A nanobody against the bacterial toxin RelE

The binding site on RelE, an addiction module toxin, mixes aromatic and aliphatic side chains with acidic and basic ones across helices, a strand and loops. A partner must cover the nonpolar surface while leaving the charges paired or in water. The binder here is a 115-residue nanobody. Every structure and outcome below is a computed prediction, untested by experiment.

Target sequence: MRVFLNKSFRRFARKEKISHAKLLEVVGDASRGIIDADLGGGVLKQRIARPGEGKSGGYRAIIFFRRHERTFFIYGYAKKDLDNITEEEQSDFRKLAGHVLGLSDETLVKLLEKKDLFEITKSKNGEQDDKQKKSPK

Starting nanobody: EVQLVESGGGLVQTGDSLRLSCAASGSTDNIFYEAWFRQAPGKQRELVARVLLGLGTEYADFAKVRFTISRDTAKQTVYLQMSSLRPEDTAVYYCAVRLIGGAYWGQGTQVTVSS

Here is the predicted structure of the unmutated complex.
Amino acid sequence: MRVFLNKSFRRFARKEKISHAKLLEVVGDASRGIIDADLGGGVLKQRIARPGEGKSGGYRAIIFFRRHERTFFIYGYAKKDLDNITEEEQSDFRKLAGHVLGLSDETLVKLLEKKDLFEITKSKNGEQDDKQKKSPK
Amino acid sequence: EVQLVESGGGLVQTGDSLRLSCAASGSTDNIFYEAWFRQAPGKQRELVARVLLGLGTEYADFAKVRFTISRDTAKQTVYLQMSSLRPEDTAVYYCAVRLIGGAYWGQGTQVTVSS
């Protein structure tokens, strides 16, 4: 399973101090069929618990998910800022997911090099850094 | 709040090129697409092209060969480069941005292509 953040989500996660371990946990749950909301077309809305809050009080992530292959964290928000995704927004996300989930490995490499996309992996000894920072050039 | 200002429209001849610009101001951190739409008199507004989260582009069939959407992140500006213009491209062209929870539209810029 390869896990990516777009630029917008990475900024959100950094601002809200959401660890890569927490994001990988969300992907692991989705891979085991623990889905908070399936919006269709590979689009999931998943909860991210805040420290000291239950699932209902934390954050939400829109992810593009293909089980056993790849996940893209696309948009994150706190529940207090937005309750629901409209049907029009869901339709737009499905179209985007069809494009993004189908990206070739060559295109993914280019997006990582341009820092339009960021890959996260489980690091040894708790290091969970952005993988493209360590890629040979 | 996002504000959009279109520019670059005008009267041109068949075969000419034209570049439309859309300058965005305000909070743009949560945009999941930027787009150009057009509306000819008596017709429905139709998508021309859009940029999806900076990760991909989508074009209407009539635009995919002759038009190019692009953005300048530093200027918070989205462009539509139109080439080989035809009289049927005559319309009001609108810039739009889509956020979670809503959309914002510019006031439009007129493009008129003469024979």
């Amino acid at each position: 399973m390869r896990v990516f953040l777009n630029k917008s989500f990475r900024r959100f996660a950094r601002k809200e101090k959401i660890s890569h371990a927490k994001l990988l946990e969300v992907v692991g749950d989705a891979s085991r069929g623990i889905i908070d909301a399936d919006l269709g077309g590979g689009v999931l809305k998943q909860r991210i618990a805040r420290p000291g809050e239950g699932k209902s009080g934390g954050y939400r992530a829109i992810i593009f998910f293909r089980r056993h292959e790849r996940t893209f964290f696309i948009y994150g928000y706190a529940k207090k800022d937005l309750d629901n995704i409209t049907e029009e927004e869901q339709s737009d996300f499905r179209k985007l997911a069809g494009h993004v989930l189908g990206l070739s490995d060559e295109t993914l490499v280019k997006l990582l090099e341009k820092k339009d996309l960021f890959e996260i992996t489980k690091s040894k000894n708790g290091e969970q850094d952005d993988k493209q920072k360590k890629s040979p050039k | 709040e996002v504000q959009l200002v279109e520019s670059g429209g005008g009267l041109v001849q068949t075969g000419d090129s034209l570049r439309l610009s859309c300058a965005a101001s305000g909070s743009t951190d949560n945009i999941f697409y930027e787009a150009w739409f057009r509306q000819a008199p008596g017709k429905q507004r139709e998508l021309v092209a859009r940029v999806l989260l900076g990760l991909g582009t989508e074009y209407a069939d009539f635009a995919k060969v002759r038009f190019t959407i692009s953005r300048d992140t530093a200027k918070q500006t989205v462009y539509l480069q139109m080439s080989s213009l035809r009289p049927e491209d005559t319309a009001v062209y609108y810039c739009a941005v889509r956020l979670i929870g809503g959309a914002y539209w510019g006031q439009g810029t007129q493009v008129t292509v003469s024979s």

Numbering is sequential along each chain and follows no antibody scheme. All edits are in the binder and are made on the running best, which changes only when a trial improves on it.

1. The edits are F32Y in CDR1 and G56L in CDR2. F32 lies against target D92 and F93, while G56 only grazes target H99. Predicted binding is greatly improved, and both edits are kept. Y32 contacts target Y75 and E89 and hydrogen-bonds to D92. L56 covers target K95, L96 and H99, and binder E58 gains a salt bridge to K95. Either the hydroxyl or the added helix coverage could be responsible.

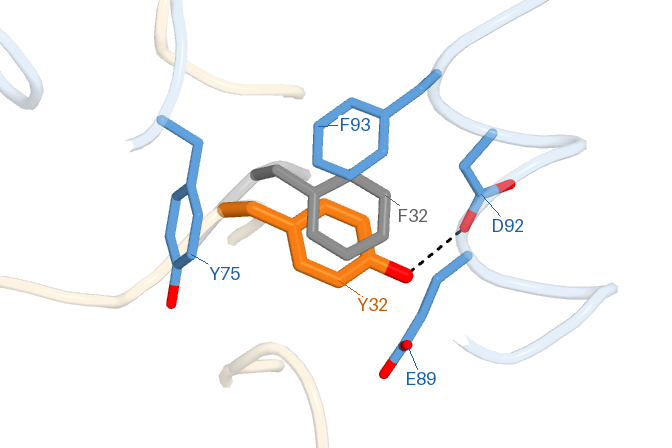
F32Y beside target Y75, E89, D92 and F93, with the old side chain gray, the new one orange and target residues blue. Here and below, any dashes link polar atoms that lie close in one sampled model; only those that persist from model to model count as bonds in the text.

2. D29E lengthens a CDR1 residue that bonds to target S8 and R11, and L56S replaces the leucine on target K95, L96 and H99. The pair is predicted to bind worse. E29 loses the salt bridge to R11, and S56 reaches only H99, so both a charge pair and nonpolar coverage may be missed.

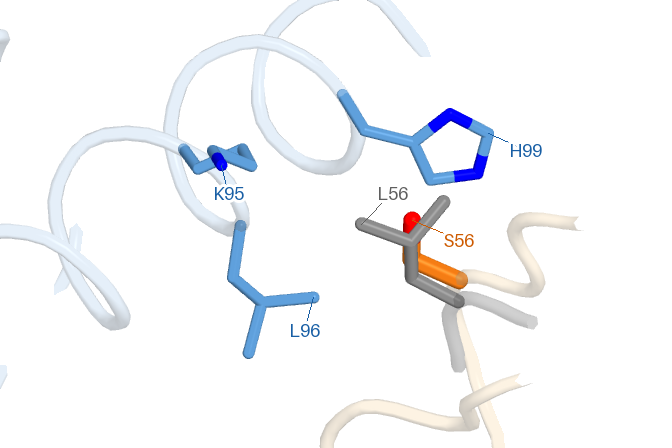
L56S with target K95, L96 and H99.

3. Y32H changes the ring at target Y75, E89 and D92, while L53S removes a CDR2 leucine touching target I74 and L96. Predicted binding is essentially unchanged, and neither edit is kept. H32 preserves the hydrogen bond to D92, and S53 makes a backbone hydrogen bond with target N6, perhaps offsetting the lost packing.

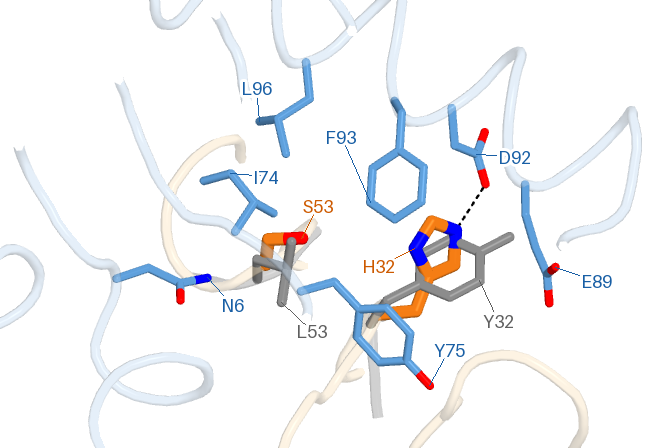
Y32H and L53S among target N6, I74, Y75, D92 and L96.

4. G54D alters a CDR2 glycine with no lasting contact, and I100L reshapes the CDR3 side chain lodged among target Y75, L82, I85, E89 and F93. Predicted binding is improved, and both carry forward. L100 retains those neighbors and adds target Y77, while D54 brushes target K7 and D116. A better pocket fit is plausible, though the edits are not separated.

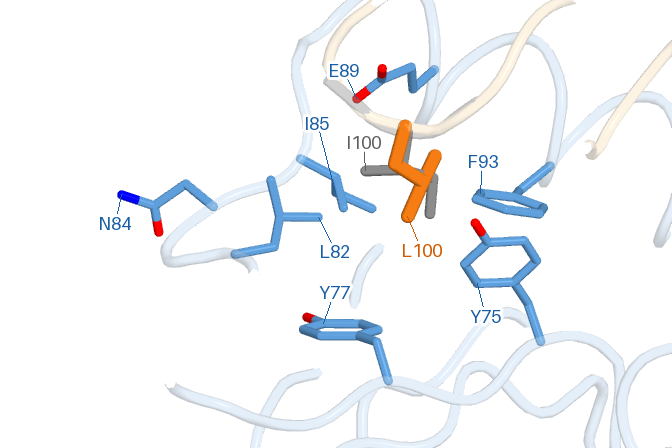
I100L amid target Y75, Y77, L82, I85, E89 and F93.

5. L100F alone puts an aromatic ring in place of the leucine in that pocket. This reduces predicted binding. F100 holds target Y75, E89 and F93 but loses Y77, L82 and I85, suggesting that a flat, rigid ring cannot settle where a branched chain does.

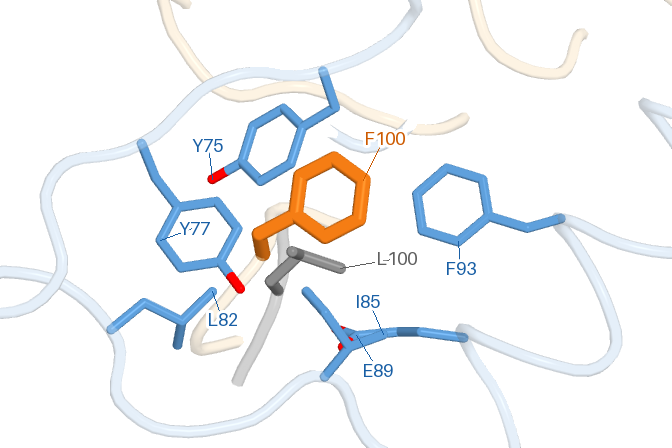
L100F with target Y75, Y77, L82, I85, E89 and F93.

6. Y33N, R50Y and E58I come together. Y33 skims target D92, while in CDR2, R50 forms a salt bridge with D92 and E58 another with target K95. The variant is predicted to bind much worse. N33 stays marginal, Y50 hydrogen-bonds to K95, and I58 finds no stable partner. Losing both charge pairs along the helix is the likely cost.

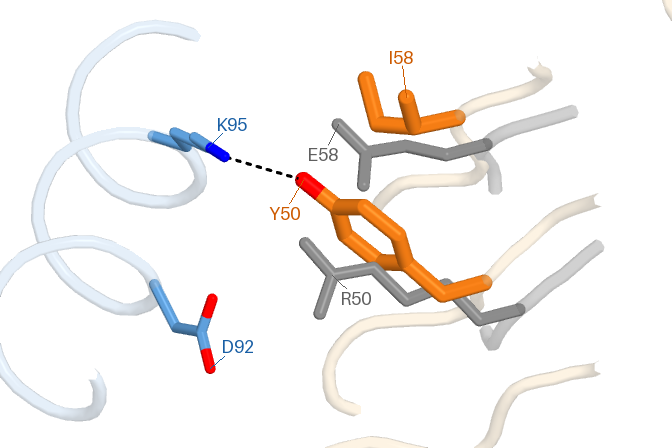
R50Y and E58I opposite target D92 and K95.

7. Y32N removes the ring against target Y75, E89 and D92, and L56H replaces the leucine on target L96 and H99. Predicted binding falls sharply. N32 hardly reaches the target, and H56 hydrogen-bonds to H99 but leaves L96. The new bond apparently cannot repay the lost nonpolar contact.

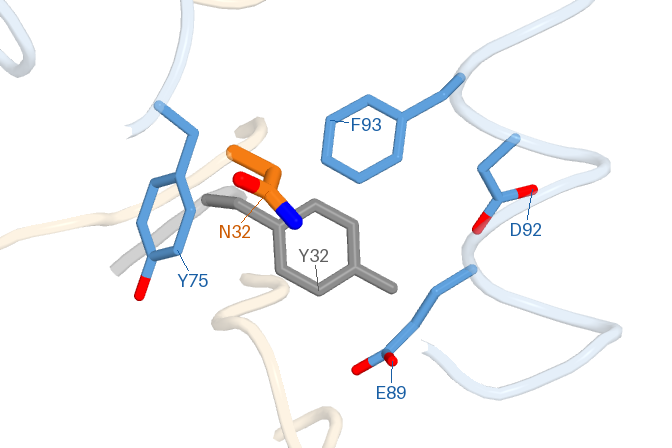
Y32N near target Y75, E89, D92 and F93.

8. R50I replaces the partner of target D92, and L52T shortens a CDR2 side chain resting on target L96. A large reduction in predicted binding follows. T52 still meets L96, but I50 is disengaged and binder Y32 loses packing against target E89 and D92. The missing arginine is a reasonable suspect, although threonine may contribute.

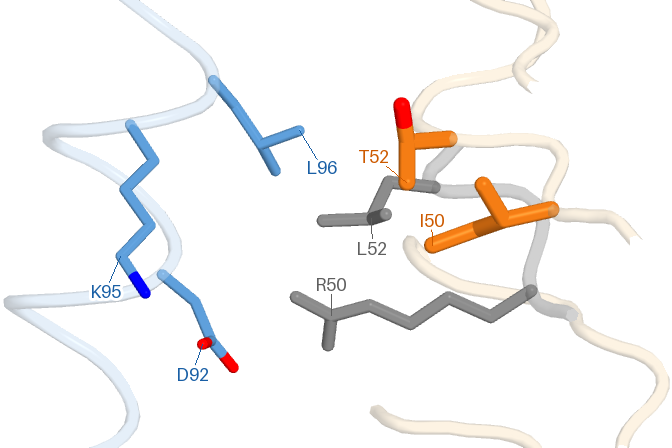
L52T and R50I with target D92, K95 and L96.

9. D29S removes a carboxylate that now pairs with target K15. Predicted binding stays about level, and D29 remains. S29 makes only glancing contact with K15, so this salt bridge seems to contribute little.

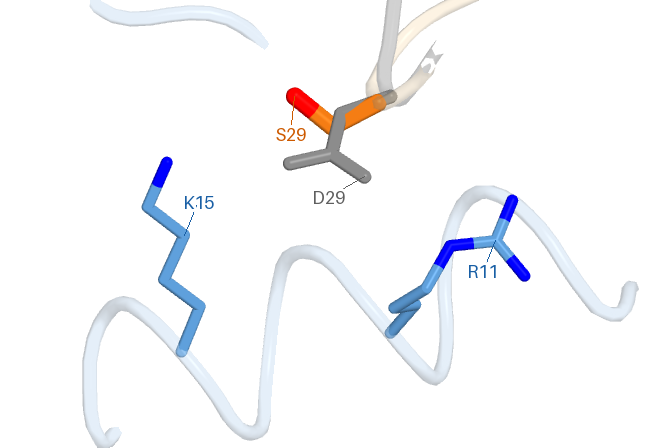
D29S near target R11 and K15.

10. L52K puts a charge in place of the leucine on target L96. Predicted binding is about the same, and the edit is dropped. K52 still contacts L96, probably through its methylene groups. Binder R50 loses its salt bridge to target D92 but also its closeness to the like-charged K95, changes that may offset each other.

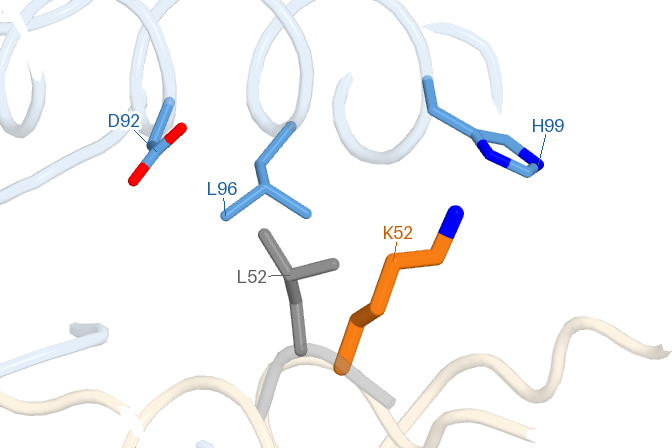
L52K with target D92, L96 and H99.

11. N30G strips the side chain from a CDR1 residue that leans on target Y75 and shares a backbone hydrogen bond with it. The design is predicted to bind better and becomes the running best. G30 keeps only the hydrogen bond. The contacts do not explain the gain, though glycine may ease backbone strain.

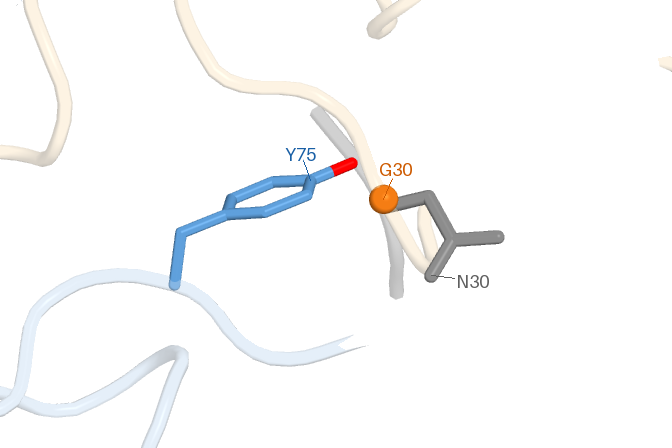
N30G beside target Y75.

12. Y32L replaces the tyrosine on target Y75, E89 and D92, and L99K changes a CDR3 residue at the fringe of E89. Predicted binding is reduced. L32 contacts only target F93, and K99 scarcely engages. The cost could lie in the lost tyrosine contacts or in the new lysine.

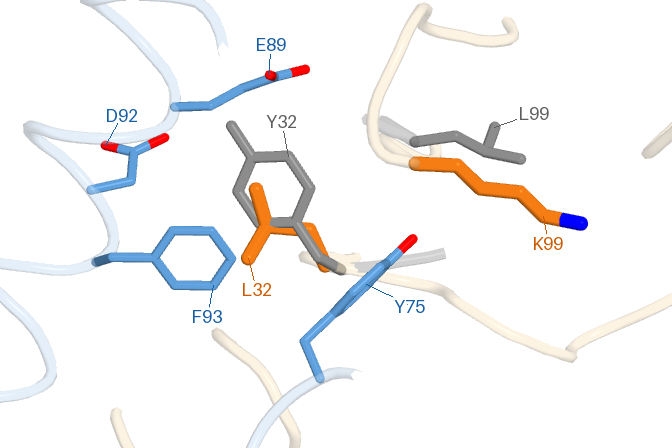
Y32L and L99K with target Y75, E89, D92 and F93.

13. D29S, Y32L and L53G are combined. D29 pairs with target K15, Y32 hydrogen-bonds to target D92, and L53 touches target L96. Predicted binding improves, and all three are kept. S29 is marginal, L32 rests on target F93, and G53 makes a backbone hydrogen bond with target N6. Binder D54 and I31 gain hydrogen bonds to target N6 and S8, respectively. Since D29S and Y32L bring no gain in earlier trials, a CDR2 loop resettled around glycine is an attractive explanation, but L53G is not tested alone.

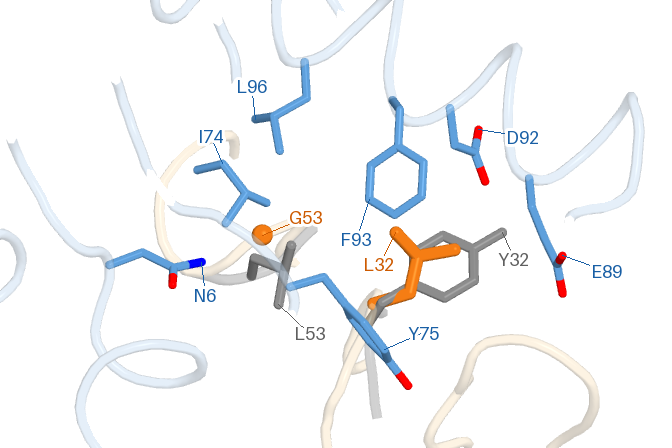
Y32L and L53G among target N6, I74, D92, F93 and L96.

14. This trial joins S29M, R50L and L100G. S29 grazes target F12 and G76, R50 pairs with target D92, and L100 fills the pocket by target Y75. Predicted binding is greatly reduced. M29 remains peripheral, L50 loses contact, and G100 retains only a backbone hydrogen bond to Y75. The emptied pocket and the absent arginine probably both matter.

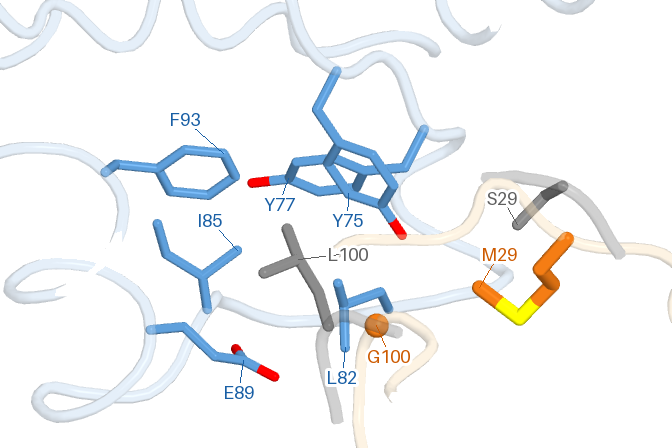
L100G and S29M with target Y75, Y77, L82, I85 and F93.

15. D54E extends the aspartate that hydrogen-bonds to target N6 and the backbone of K7 and S8. L56I moves the branch point of the leucine on target K95, L96 and H99. The result is predicted to bind far worse. E54 keeps the backbone bonds but loses N6, and I56 trades K95 for target L103. Exact shape appears to matter at one or both positions.

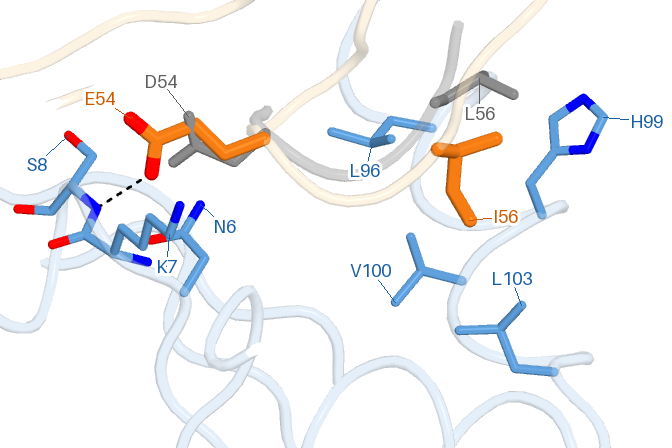
D54E and L56I with target N6, K7, S8, L96, H99 and L103.

16. G53W and D54L replace the two CDR2 residues hydrogen-bonded to the target's N6 to S8 segment. Predicted binding drops steeply. W53 lies against target F64, I74, L96 and V100, and L54 against target D116, but their hydrogen bonds are gone. Added nonpolar contact seems a poor substitute for this polar network.

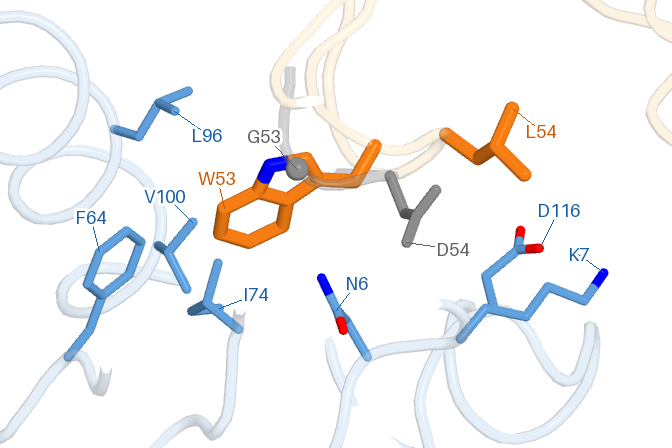
G53W and D54L among target N6, K7, F64, I74, L96, V100 and D116.

17. The edits are G30N, L52I and L56Y. G30 bonds to target Y75, L52 touches target D92 and L96, and L56 spans target K95, L96 and H99. Predicted binding is much reduced. N30 again leans on Y75, I52 loses D92, and Y56 keeps the leucine's neighbors. Binder D54 loses its bonds to target N6 and K7, so a displaced CDR2 may compound the reversal of N30G.

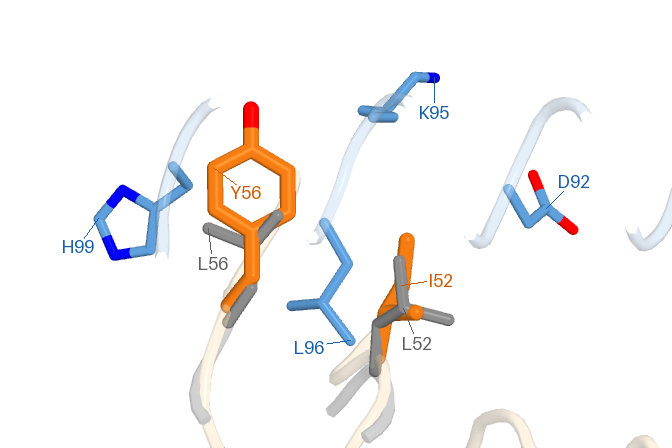
L56Y and L52I along target D92, K95, L96 and H99.

18. R50H alone changes the arginine that pairs with target D92 near K95. It is predicted to bind much worse. H50 only brushes K95, and binder I31, L52 and D54 each lose a contact. Histidine, shorter and mostly neutral, probably cannot stand in for arginine. Because trial 10 loses the salt bridge without penalty, R50 may also help organize its surroundings.

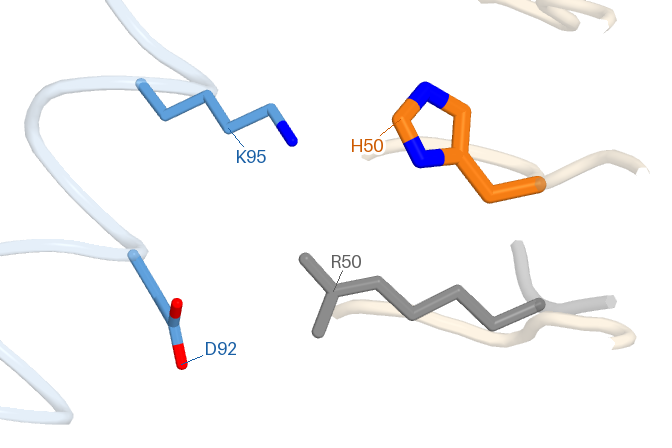
R50H opposite target D92 and K95.

The best design overall comes from trial 13 and carries D29S, N30G, F32L, L53G, G54D, G56L and I100L relative to the start. It is predicted to bind far better than the starting nanobody, and its interface is modelled with confidence.

Final nanobody: EVQLVESGGGLVQTGDSLRLSCAASGSTSGILYEAWFRQAPGKQRELVARVLGDLLTEYADFAKVRFTISRDTAKQTVYLQMSSLRPEDTAVYYCAVRLLGGAYWGQGTQVTVSS

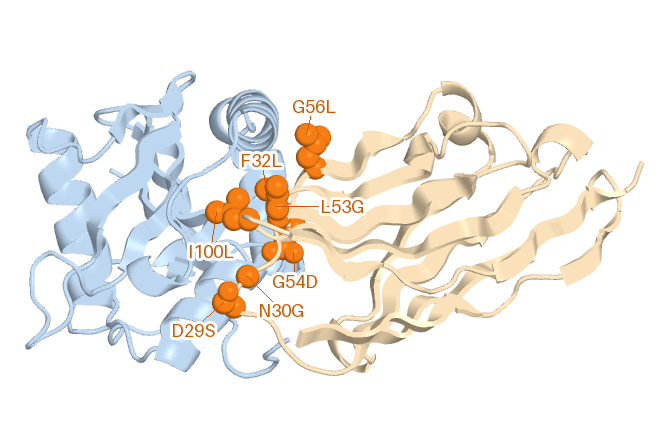
The final complex, with the target pale blue, the binder pale orange and side chains that differ from the start as orange spheres.

Against RelE, the predictions favor leucine at binder position 100, in the pocket lined by target Y75, Y77, L82, I85 and F93, and leucines at 52 and 56 along the helix bearing target L96. Binder R50 and E58 complement that helix's D92 and K95. Binder L55 on target V100 and L111, and R98 on target E89, extend the interface, though neither is varied. The predictions also favor glycine at 30 and the G53 and D54 pairing, which hydrogen-bonds to target N6, K7 and S8. Binder position 29 needs no charge, and 32 accepts tyrosine, histidine or leucine depending on the accompanying edits. They disfavor replacing R50, placing phenylalanine at 100, and combinations that empty the pocket, replace L56 or exchange the CDR2 hydrogen bonds for hydrophobic bulk.